# Mutating a minibinder against an ABC transporter ATPase subunit

The target is the ATPase subunit of an ABC-type multidrug transport system from Saccharopolyspora.

Target sequence: MSGTDVVAEGVSVRGNRGPVFENVSTAVEAGGVLLVRGPSGSGRTSLLLALSGRMRFVSGAVRVGEHFLPGDAAAVRETVALARAPVCELEERLRVDDLIAERRWIDRVDSSAICAAFELVGVDVPGRAVVEDLDPATNVLVAVALAVAREPGAVVVDEPDTGCGPDGRAQVWGGLGRVRESGTTLLLSTTDFPPCFPDAVPVVLPQRSADRLASAERPN

Starting binder sequence: MTEEEFLKEIEKDKRKAKEIVDNGGSDEEFDKLMDDFVEKMKNADTAEMEYDARKAFARFYLLWKDNQ

A model of the two together, with the target as the first chain:
């Protein structure tokens, strides 16, 4: 499957403490890179999940390829794979082989597709390797490979280089570059600009309103 | 479907998996459970539900494999 475009117009997400963000508009072409930036707690993950059909938004419109949210949420989840988010990290006690078996069963991908995905992201790990023993760069790239093995239109990767040193960062962004070059649209969050995506479409989220009020100085 | 309802469906499938293993069930029985689970995954509305489902079935696949 070739990449998908994503268009958001006036998207607002609300949490238990009031608005997470309001009136966000952005667009990324098929095979492009969307890069969501902002301080911790600004709603970067929430925006990525909303664009992927995995979080409701209270106003606005989202189109993913030929699908419109919220009505086509199931089709959007099929089109947009989720590789990494705070509640969606690889289970530390499982082996790589266990994760591969789950992908073969759940996503109905075969061994050749999974091998191709591992080669694409540039990781070579033994099937018996335990997730908790993987360095941060290998961990996220295994997650990306498993997510893209079914050839989605787009992939979400939340803070892909967290915990990485310089070599690990280069490895992560190199692997994501190859995923993008294969045609998959990247939907990413980060605190910094990645060095290899100067043409990424940025979305900058401000500090959440509830947090600003909590830290504001007293009025007169 | 609520996350609580989804987790209850996954728990039912975990029990079915254990029964198939304990009773020496066939590959066909295991494959049918996986097919039924794939249909249930269409109801996973959130990232957390999707993650819970993938984790549960990886662990139950390990149970099946270790008892063959």
């Amino acid at each position: 499957m070739s990449g998908t475009d994503v268009v958001a117009e006036g998207v607002s997400v609300r949490g238990n403490r009031g608005p997470v963000f309001e009136n966000v508009s952005t667009a990324v072409e098929a095979g492009g890179v969307l890069l969501v930036r902002g301080p911790s707690g600004s709603g970067r993950t929430s925006l990525l999940l909303a664009l992927s059909g995995r979080m409701r938004f209270v106003s606005g419109a989202v189109r993913v390829g030929e699908h419109f949210l919220p009505g086509d949420a199931a089709a959007v989840r099929e089109t947009v794979a989720l590789a990494r988010a705070p509640v969606c990290e690889l289970e530390e006690r499982l082996r790589v082989d266990d994760l591969i078996a789950e992908r073969r069963w759940i996503d109905r991908v075969d061994s050749s597709a999974i091998c191709a995905a591992f080669e694409l992201v540039g990781v070579d790990v033994p099937g018996r390797a335990v997730v908790e023993d993987l360095d941060p760069a290998t961990n996220v790239l295994v997650a990306v490979a498993l997510a893209v093995a079914r050839e989605p239109g787009a992939v979400v990767v939340d803070e892909p280089d967290t915990g990485c040193g310089p070599d690990g960062r280069a490895q992560v962004w190199g692997g994501l570059g190859r995923v993008r070059e294969s045609g998959t649209t990247l939907l990413l969050s980060t605190t910094d600009f990645p060095p290899c995506f100067p043409d990424a479409v940025p979305v900058v989220l401000p500090q959440r309103s509830a947090d600003r009020l909590a830290s504001a100085e007293r009025p007169n | 479907m609520t996350e609580e309802e989804f987790l209850k469906e996954i728990e039912k499938d975990k029990r079915k998996a254990k029964e198939i293993v304990d009773n020496g069930g066939s590959d066909e029985e295991f494959d049918k459970l996986m097919d039924d689970f794939v249909e249930k995954m269409k109801n996973a509305d959130t990232a957390e539900m999707e993650y819970d489902a993938r984790k549960a079935f990886a662990r139950f696949y390990l149970l099946w494999k270790d008892n063959q």

All structures and binding outcomes here are computed predictions rather than measurements.

## Round 1: Ala44→Asp

Problem: Is binding gained or reduced with Ala44→Asp, in the loop between binder helices 2 and 3?

Solution: Greatly reduced, in the prediction, so the starting design remains the reference, the best so far on which each round builds. The backbone of binder Ala44 hydrogen-bonds to target Arg77. With aspartate, no reliable complex emerges, leaving the cause unclear.

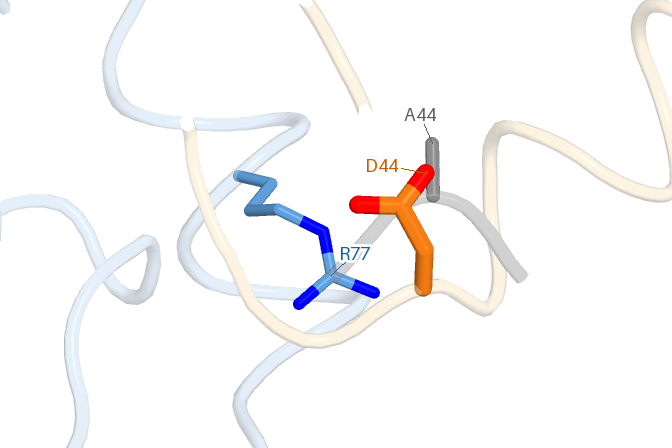
Ala44→Asp, with the old side chain in gray, the new one in orange and target Arg77 in blue. Dashes in these pictures mark polar contacts in a single prediction; the description keeps to bonds found in a majority of the models.

## Round 2: Glu50→Asn + Arg54→Ala

Problem: Does Glu50→Asn + Arg54→Ala, in binder helix 3, hold the target more firmly than the reference does?

Solution: No, far less firmly, by prediction. In the reference, binder Glu50 pairs with target Arg54, while binder Arg54 forms salt bridges with target Glu102 and Asp107. Removing both charges leaves no dependable pose, though neither mutation can be blamed alone.

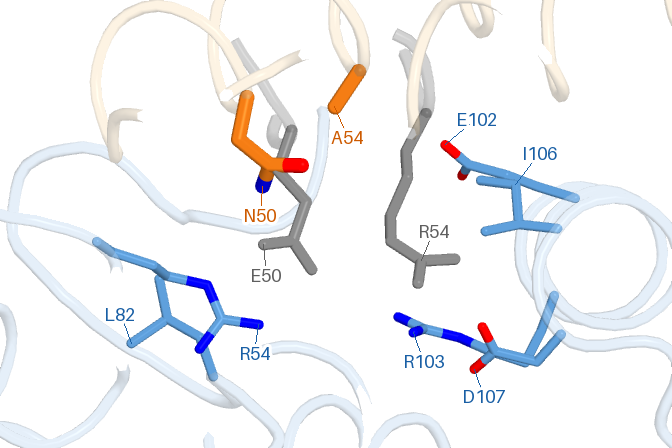
Glu50→Asn + Arg54→Ala near target Arg54, Glu102, Arg103, Ile106 and Asp107.

## Round 3: Phe30→Glu + Ala58→Tyr

Problem: Does Phe30→Glu + Ala58→Tyr, in binder helices 2 and 3 respectively, weaken or strengthen the association?

Solution: It weakens the modelled association. Binder Tyr58 keeps alanine's contact with target Leu94, reaches Glu91 and hydrogen-bonds to Glu102. Binder position 30 makes no lasting target contact either way, so glutamate there might unsettle the fold, but the two effects cannot be separated.

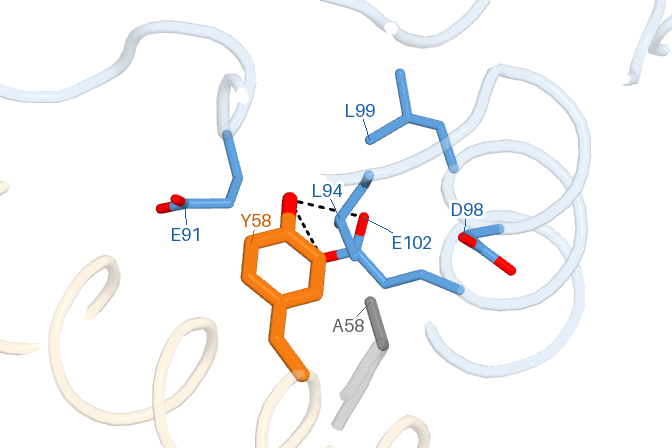
Ala58→Tyr among target Glu91, Leu94 and Glu102.

## Round 4: Asp45→Tyr

Problem: Estimate whether Asp45→Tyr, in the binder loop, improves, impairs or maintains binding.

Solution: It likely impairs predicted binding. Binder Asp45 forms a salt bridge with target Arg77, whereas tyrosine finds no steady partner and the binder docks differently. This basic patch seems to prefer an acid.

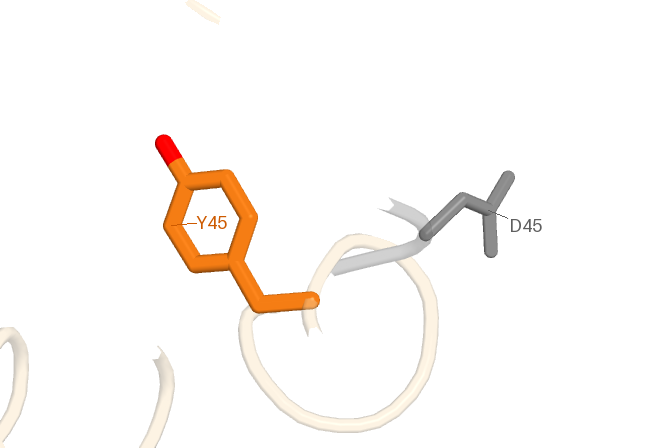
Asp45→Tyr, with the old binder laid onto the new pose and no target residue near enough to draw.

## Round 5: Ala44→Trp

Problem: Would you expect the loop mutation Ala44→Trp to help this binder engage the target?

Solution: No, it is expected to hinder engagement. The backbone hydrogen bond to target Arg77 disappears and the pose changes. Since aspartate also fares poorly, alanine may best suit the loop's shape.

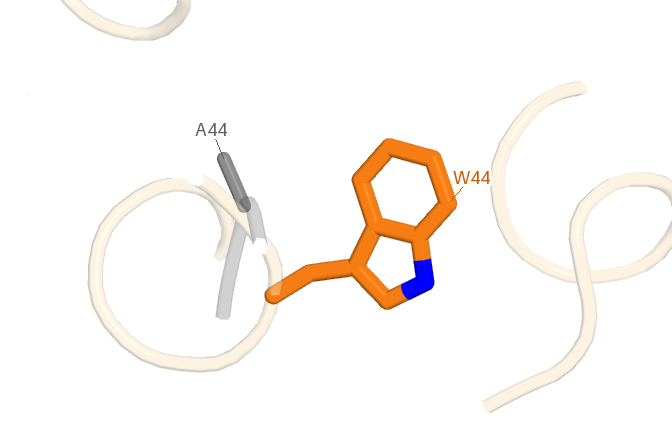
Ala44→Trp, with the old binder overlaid on the new pose and no target residue within drawing range.

## Round 6: Ala47→Pro

Problem: Is binding gained or reduced with Ala47→Pro, at the start of binder helix 3?

Solution: Reduced, in the model. Proline keeps alanine's contacts with target Leu49 and Arg54 and adds Val87, so lost packing is not the explanation. Its rigid ring or missing backbone NH may be responsible.

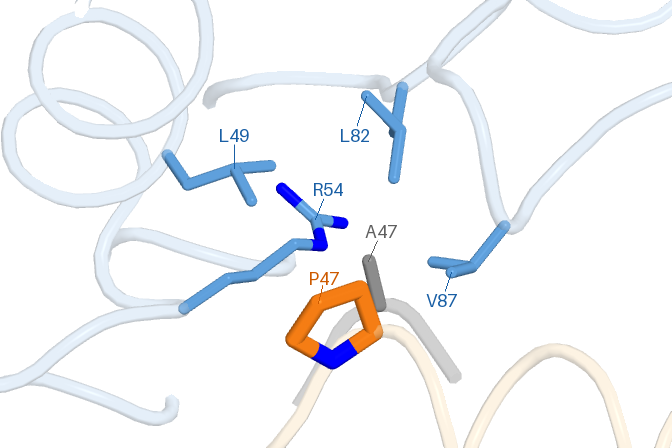
Ala47→Pro beside target Leu49, Arg54, Leu82 and Val87.

## Round 7: Thr46→Ser

Problem: Does Thr46→Ser, in the binder loop, leave the target more firmly bound?

Solution: No, about as firmly in the prediction, and threonine stays. Both residues only graze target Arg54, suggesting that threonine's methyl group matters little in this design.

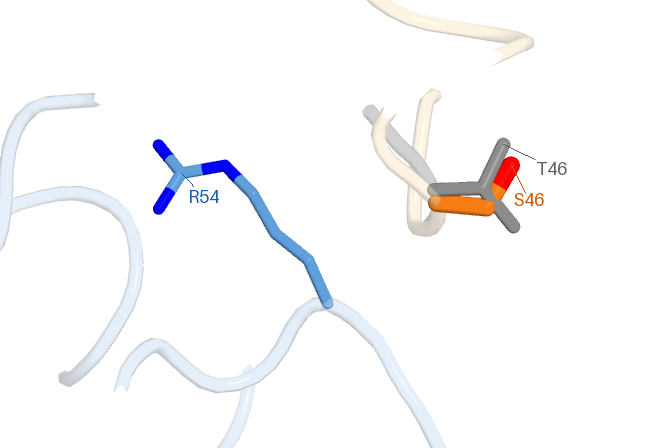
Thr46→Ser next to target Arg54.

## Round 8: Ala47→Lys

Problem: Does Ala47→Lys, in binder helix 3, weaken or strengthen the association?

Solution: It sharply weakens the predicted association, leaving no credible pose. Binder Ala47 nestles against target Leu49 and Arg54. Lysine probably crowds that spot while bringing positive charge near the arginine.

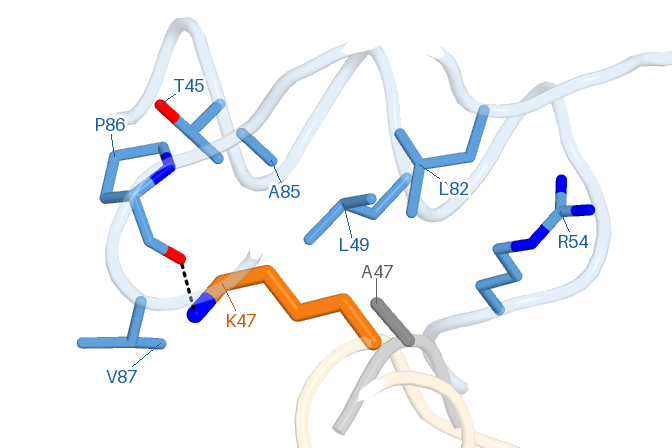
Ala47→Lys with target residues including Leu49, Arg54, Leu82 and Val87.

## Round 9: Tyr51→Gly

Problem: Estimate whether Tyr51→Gly, in binder helix 3, improves, impairs or maintains binding.

Solution: It likely improves computed binding, and this variant becomes the reference. Binder Tyr51 rests on target Val87, Cys88 and Glu89, hydrogen-bonding to the last one's backbone, while glycine merely brushes the first two. Binder Arg54 also loses its salt bridge to target Asp107. These losses do not explain the gain; perhaps removing the ring lets the helix settle better.

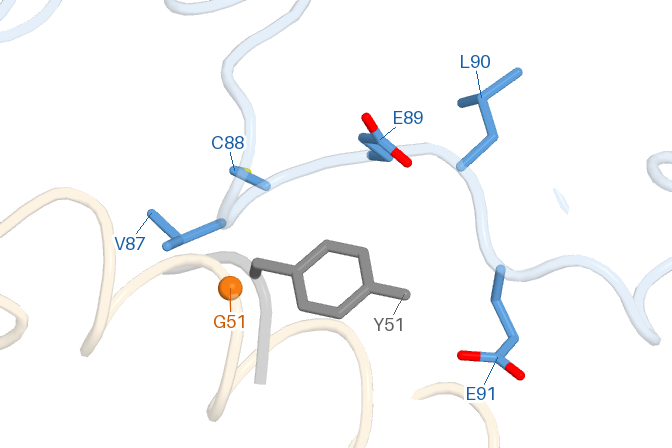
Tyr51→Gly facing target Val87 through Glu91.

## Round 10: Asp45→Glu + Ala58→Leu

Problem: Would you expect Asp45→Glu + Ala58→Leu, in the loop and helix 3, to help this binder engage?

Solution: Yes, it is predicted to help, and both mutations carry forward. The longer acid at binder position 45 switches its salt bridge from target Arg77 to Arg56. Binder Ala58 touches target Glu91 and Leu94, whereas leucine meets Leu94 and Glu102, plausibly burying more nonpolar surface. Either mutation, or both, could supply the gain.

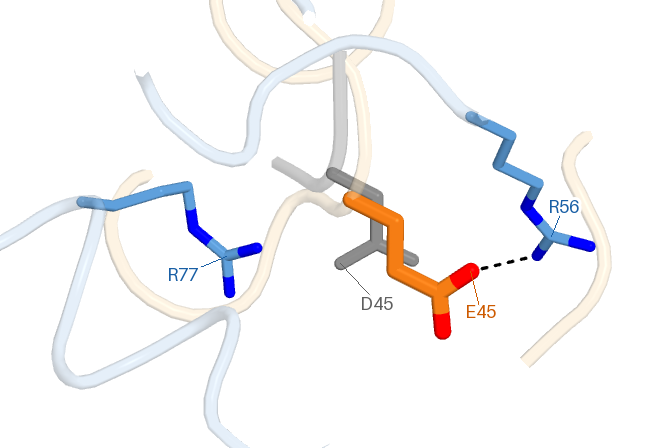
Asp45→Glu with target Arg56 and Arg77.

## Round 11: Glu50→Asn + Phe57→Leu

Problem: Is binding gained or reduced with Glu50→Asn + Phe57→Leu, both in binder helix 3?

Solution: Greatly reduced, by prediction. Binder Asn50 loses the salt bridge to target Arg54 and offers nothing in return. Binder Phe57 lies against target Glu102 and Trp105, while leucine only skims Glu102 and Ile106. Both losses may contribute.

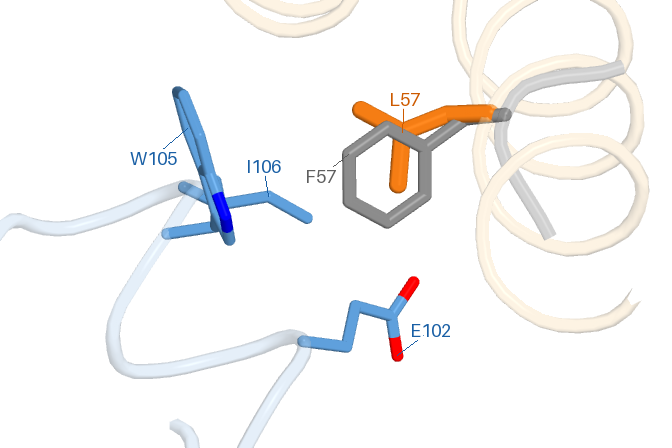
Phe57→Leu opposite target Glu102, Trp105 and Ile106.

## Round 12: Ala44→Asp

Problem: Does the binder loop mutation Ala44→Asp give a firmer hold when made in the current reference?

Solution: No, the predicted hold is far weaker. Alanine's backbone still bonds to target Arg77, and aspartate again yields no trustworthy pose. A nearby arginine evidently does not guarantee that an acid fits.

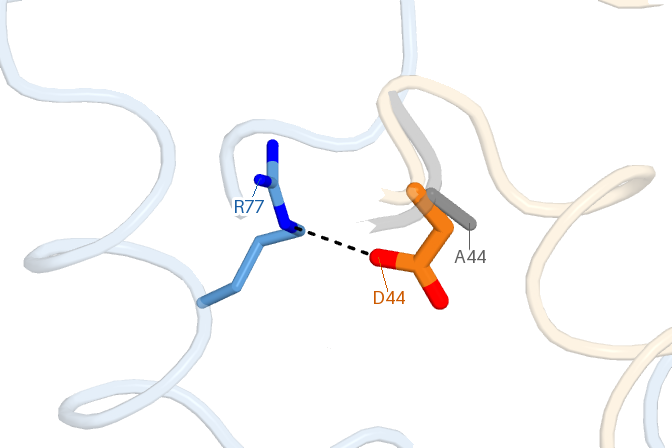
Ala44→Asp near target Arg77.

## Round 13: Asp31→Leu + Leu62→Ile

Problem: Does Asp31→Leu + Leu62→Ile, in binder helices 2 and 3, weaken or strengthen the association?

Solution: It weakens the computed association. Binder position 31 stays against target Trp105, and binder Ile62 keeps target Leu94 while adding Asp98. The contacts reveal neither the cause nor which mutation is responsible.

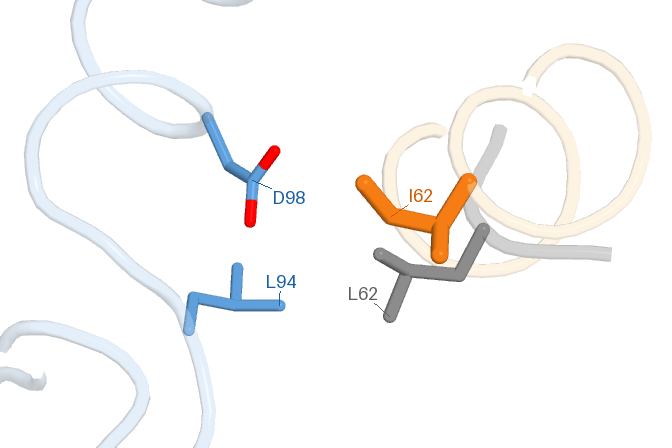
Leu62→Ile beside target Leu94 and Asp98.

## Round 14: Leu62→Met

Problem: Estimate whether Leu62→Met, in binder helix 3, improves, impairs or maintains binding.

Solution: It likely maintains predicted binding, so the reference stands. Methionine preserves leucine's nonpolar contact with target Leu94 and also reaches Asp98, with no evident benefit.

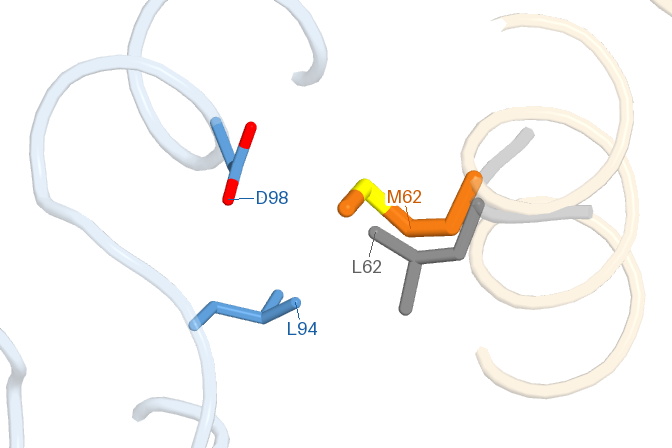
Leu62→Met beside target Leu94 and Asp98.

## Round 15: Arg54→Ile

Problem: Would you expect Arg54→Ile, in binder helix 3, to help engagement?

Solution: No, it is expected to hinder it. Binder Arg54 forms a salt bridge with target Glu102, which isoleucine scarcely touches. That pairing appears to outweigh any repulsion from nearby target Arg103.

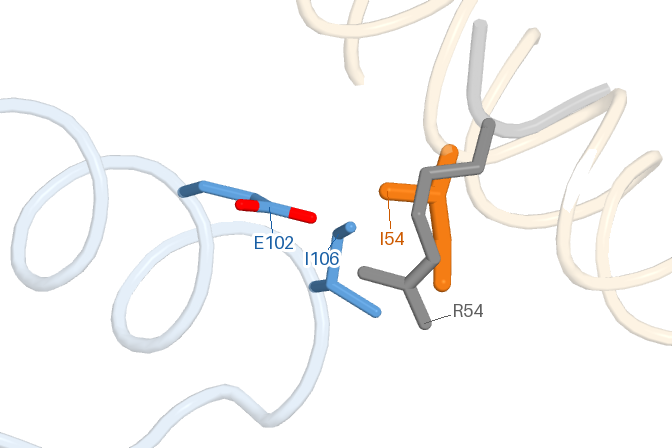
Binder Arg54→Ile near target Glu102 and Ile106.

## Round 16: Phe57→Ile

Problem: Is binding gained or reduced with Phe57→Ile, in binder helix 3?

Solution: Reduced, in the model. Isoleucine leans on target Ile106 but gives up phenylalanine's contacts with target Glu102 and Trp105. A broad aromatic ring probably spans this helical surface better than a branched side chain.

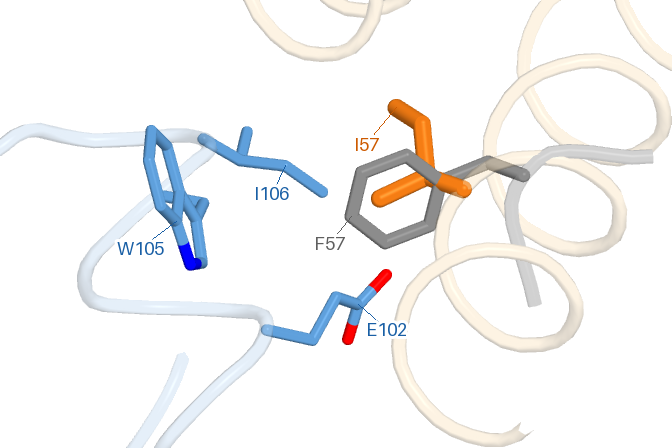
Phe57→Ile with target Glu102, Trp105 and Ile106.

## Round 17: Glu50→Leu + Leu62→Met

Problem: Does Glu50→Leu + Leu62→Met, in binder helix 3, hold the target more firmly than the reference does?

Solution: Yes, more firmly by prediction, and both mutations join the reference. Binder Leu50 trades the salt bridge with target Arg54 for packing against that residue and target Cys88. Binder Met62 again touches target Leu94 and Asp98, and the backbone bond from binder Ala44 moves from target Arg77 to Arg54. Because Leu62→Met alone changes little, Leu50 probably drives the gain, perhaps by covering nonpolar surface.

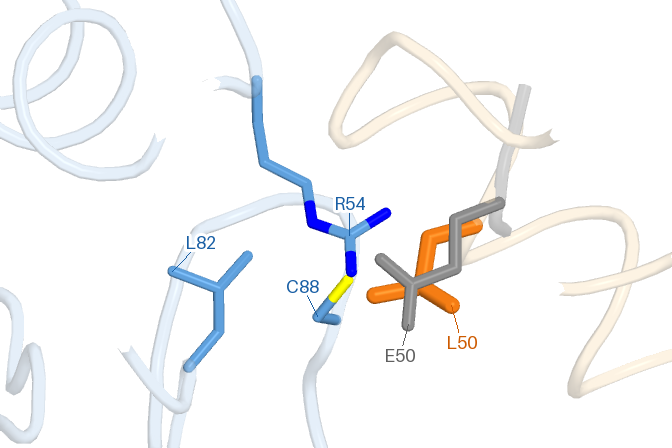
Glu50→Leu among target Arg54, Leu82 and Cys88.

## Round 18: Thr46→Ser

Problem: Does Thr46→Ser, in the loop of this reference, weaken or strengthen the association?

Solution: It weakens the predicted association. Either residue only grazes target Arg54, but contacts shift elsewhere. Binder Phe57 loses target Ile106, while binder Lys42 and Ala44 gain hydrogen bonds to target Ile106 and Arg77, respectively. The cause is uncertain, but the neutral result in round 7 suggests that the effect depends on the surrounding sequence.

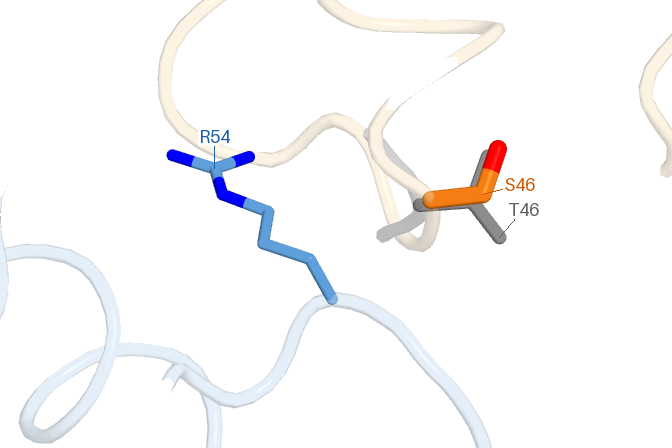
Thr46→Ser alongside target Arg54.

## The final design

The best design comes from round 17 and carries Asp45→Glu + Glu50→Leu + Tyr51→Gly + Ala58→Leu + Leu62→Met. Its predicted binding is far better than that of the start.

Final binder sequence: MTEEEFLKEIEKDKRKAKEIVDNGGSDEEFDKLMDDFVEKMKNAETAEMLGDARKAFLRFYMLWKDNQ

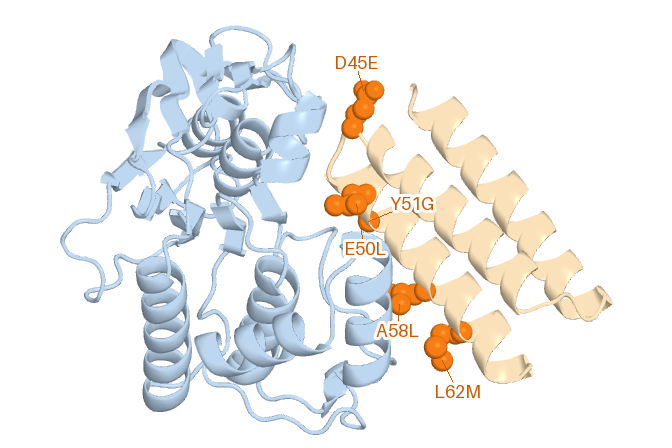
The final complex, with the target pale blue, the binder pale orange and side chains that differ from the start as orange spheres.

## What does this target want from a binder?

The predictions favor largely nonpolar packing around target Trp105 and Ile106, supplied by binder Met34, Val38, Met41 and an aromatic Phe57. Beside this patch, they favor binder Arg54 paired with target Glu102. Target Leu94 is covered by leucine at binder position 58 and leucine or methionine at 62.

Near the target's Arg54, Arg56 and Arg77, the favored binder has alanine at 44 and 47, an acid at 45, threonine at 46 and leucine at 50. Glycine outranks tyrosine at binder position 51, despite making less contact.

The predictions argue against larger or charged residues at binder positions 44 and 47, removing the charge at 45 or 54, and replacing the ring at 57 with a branched side chain.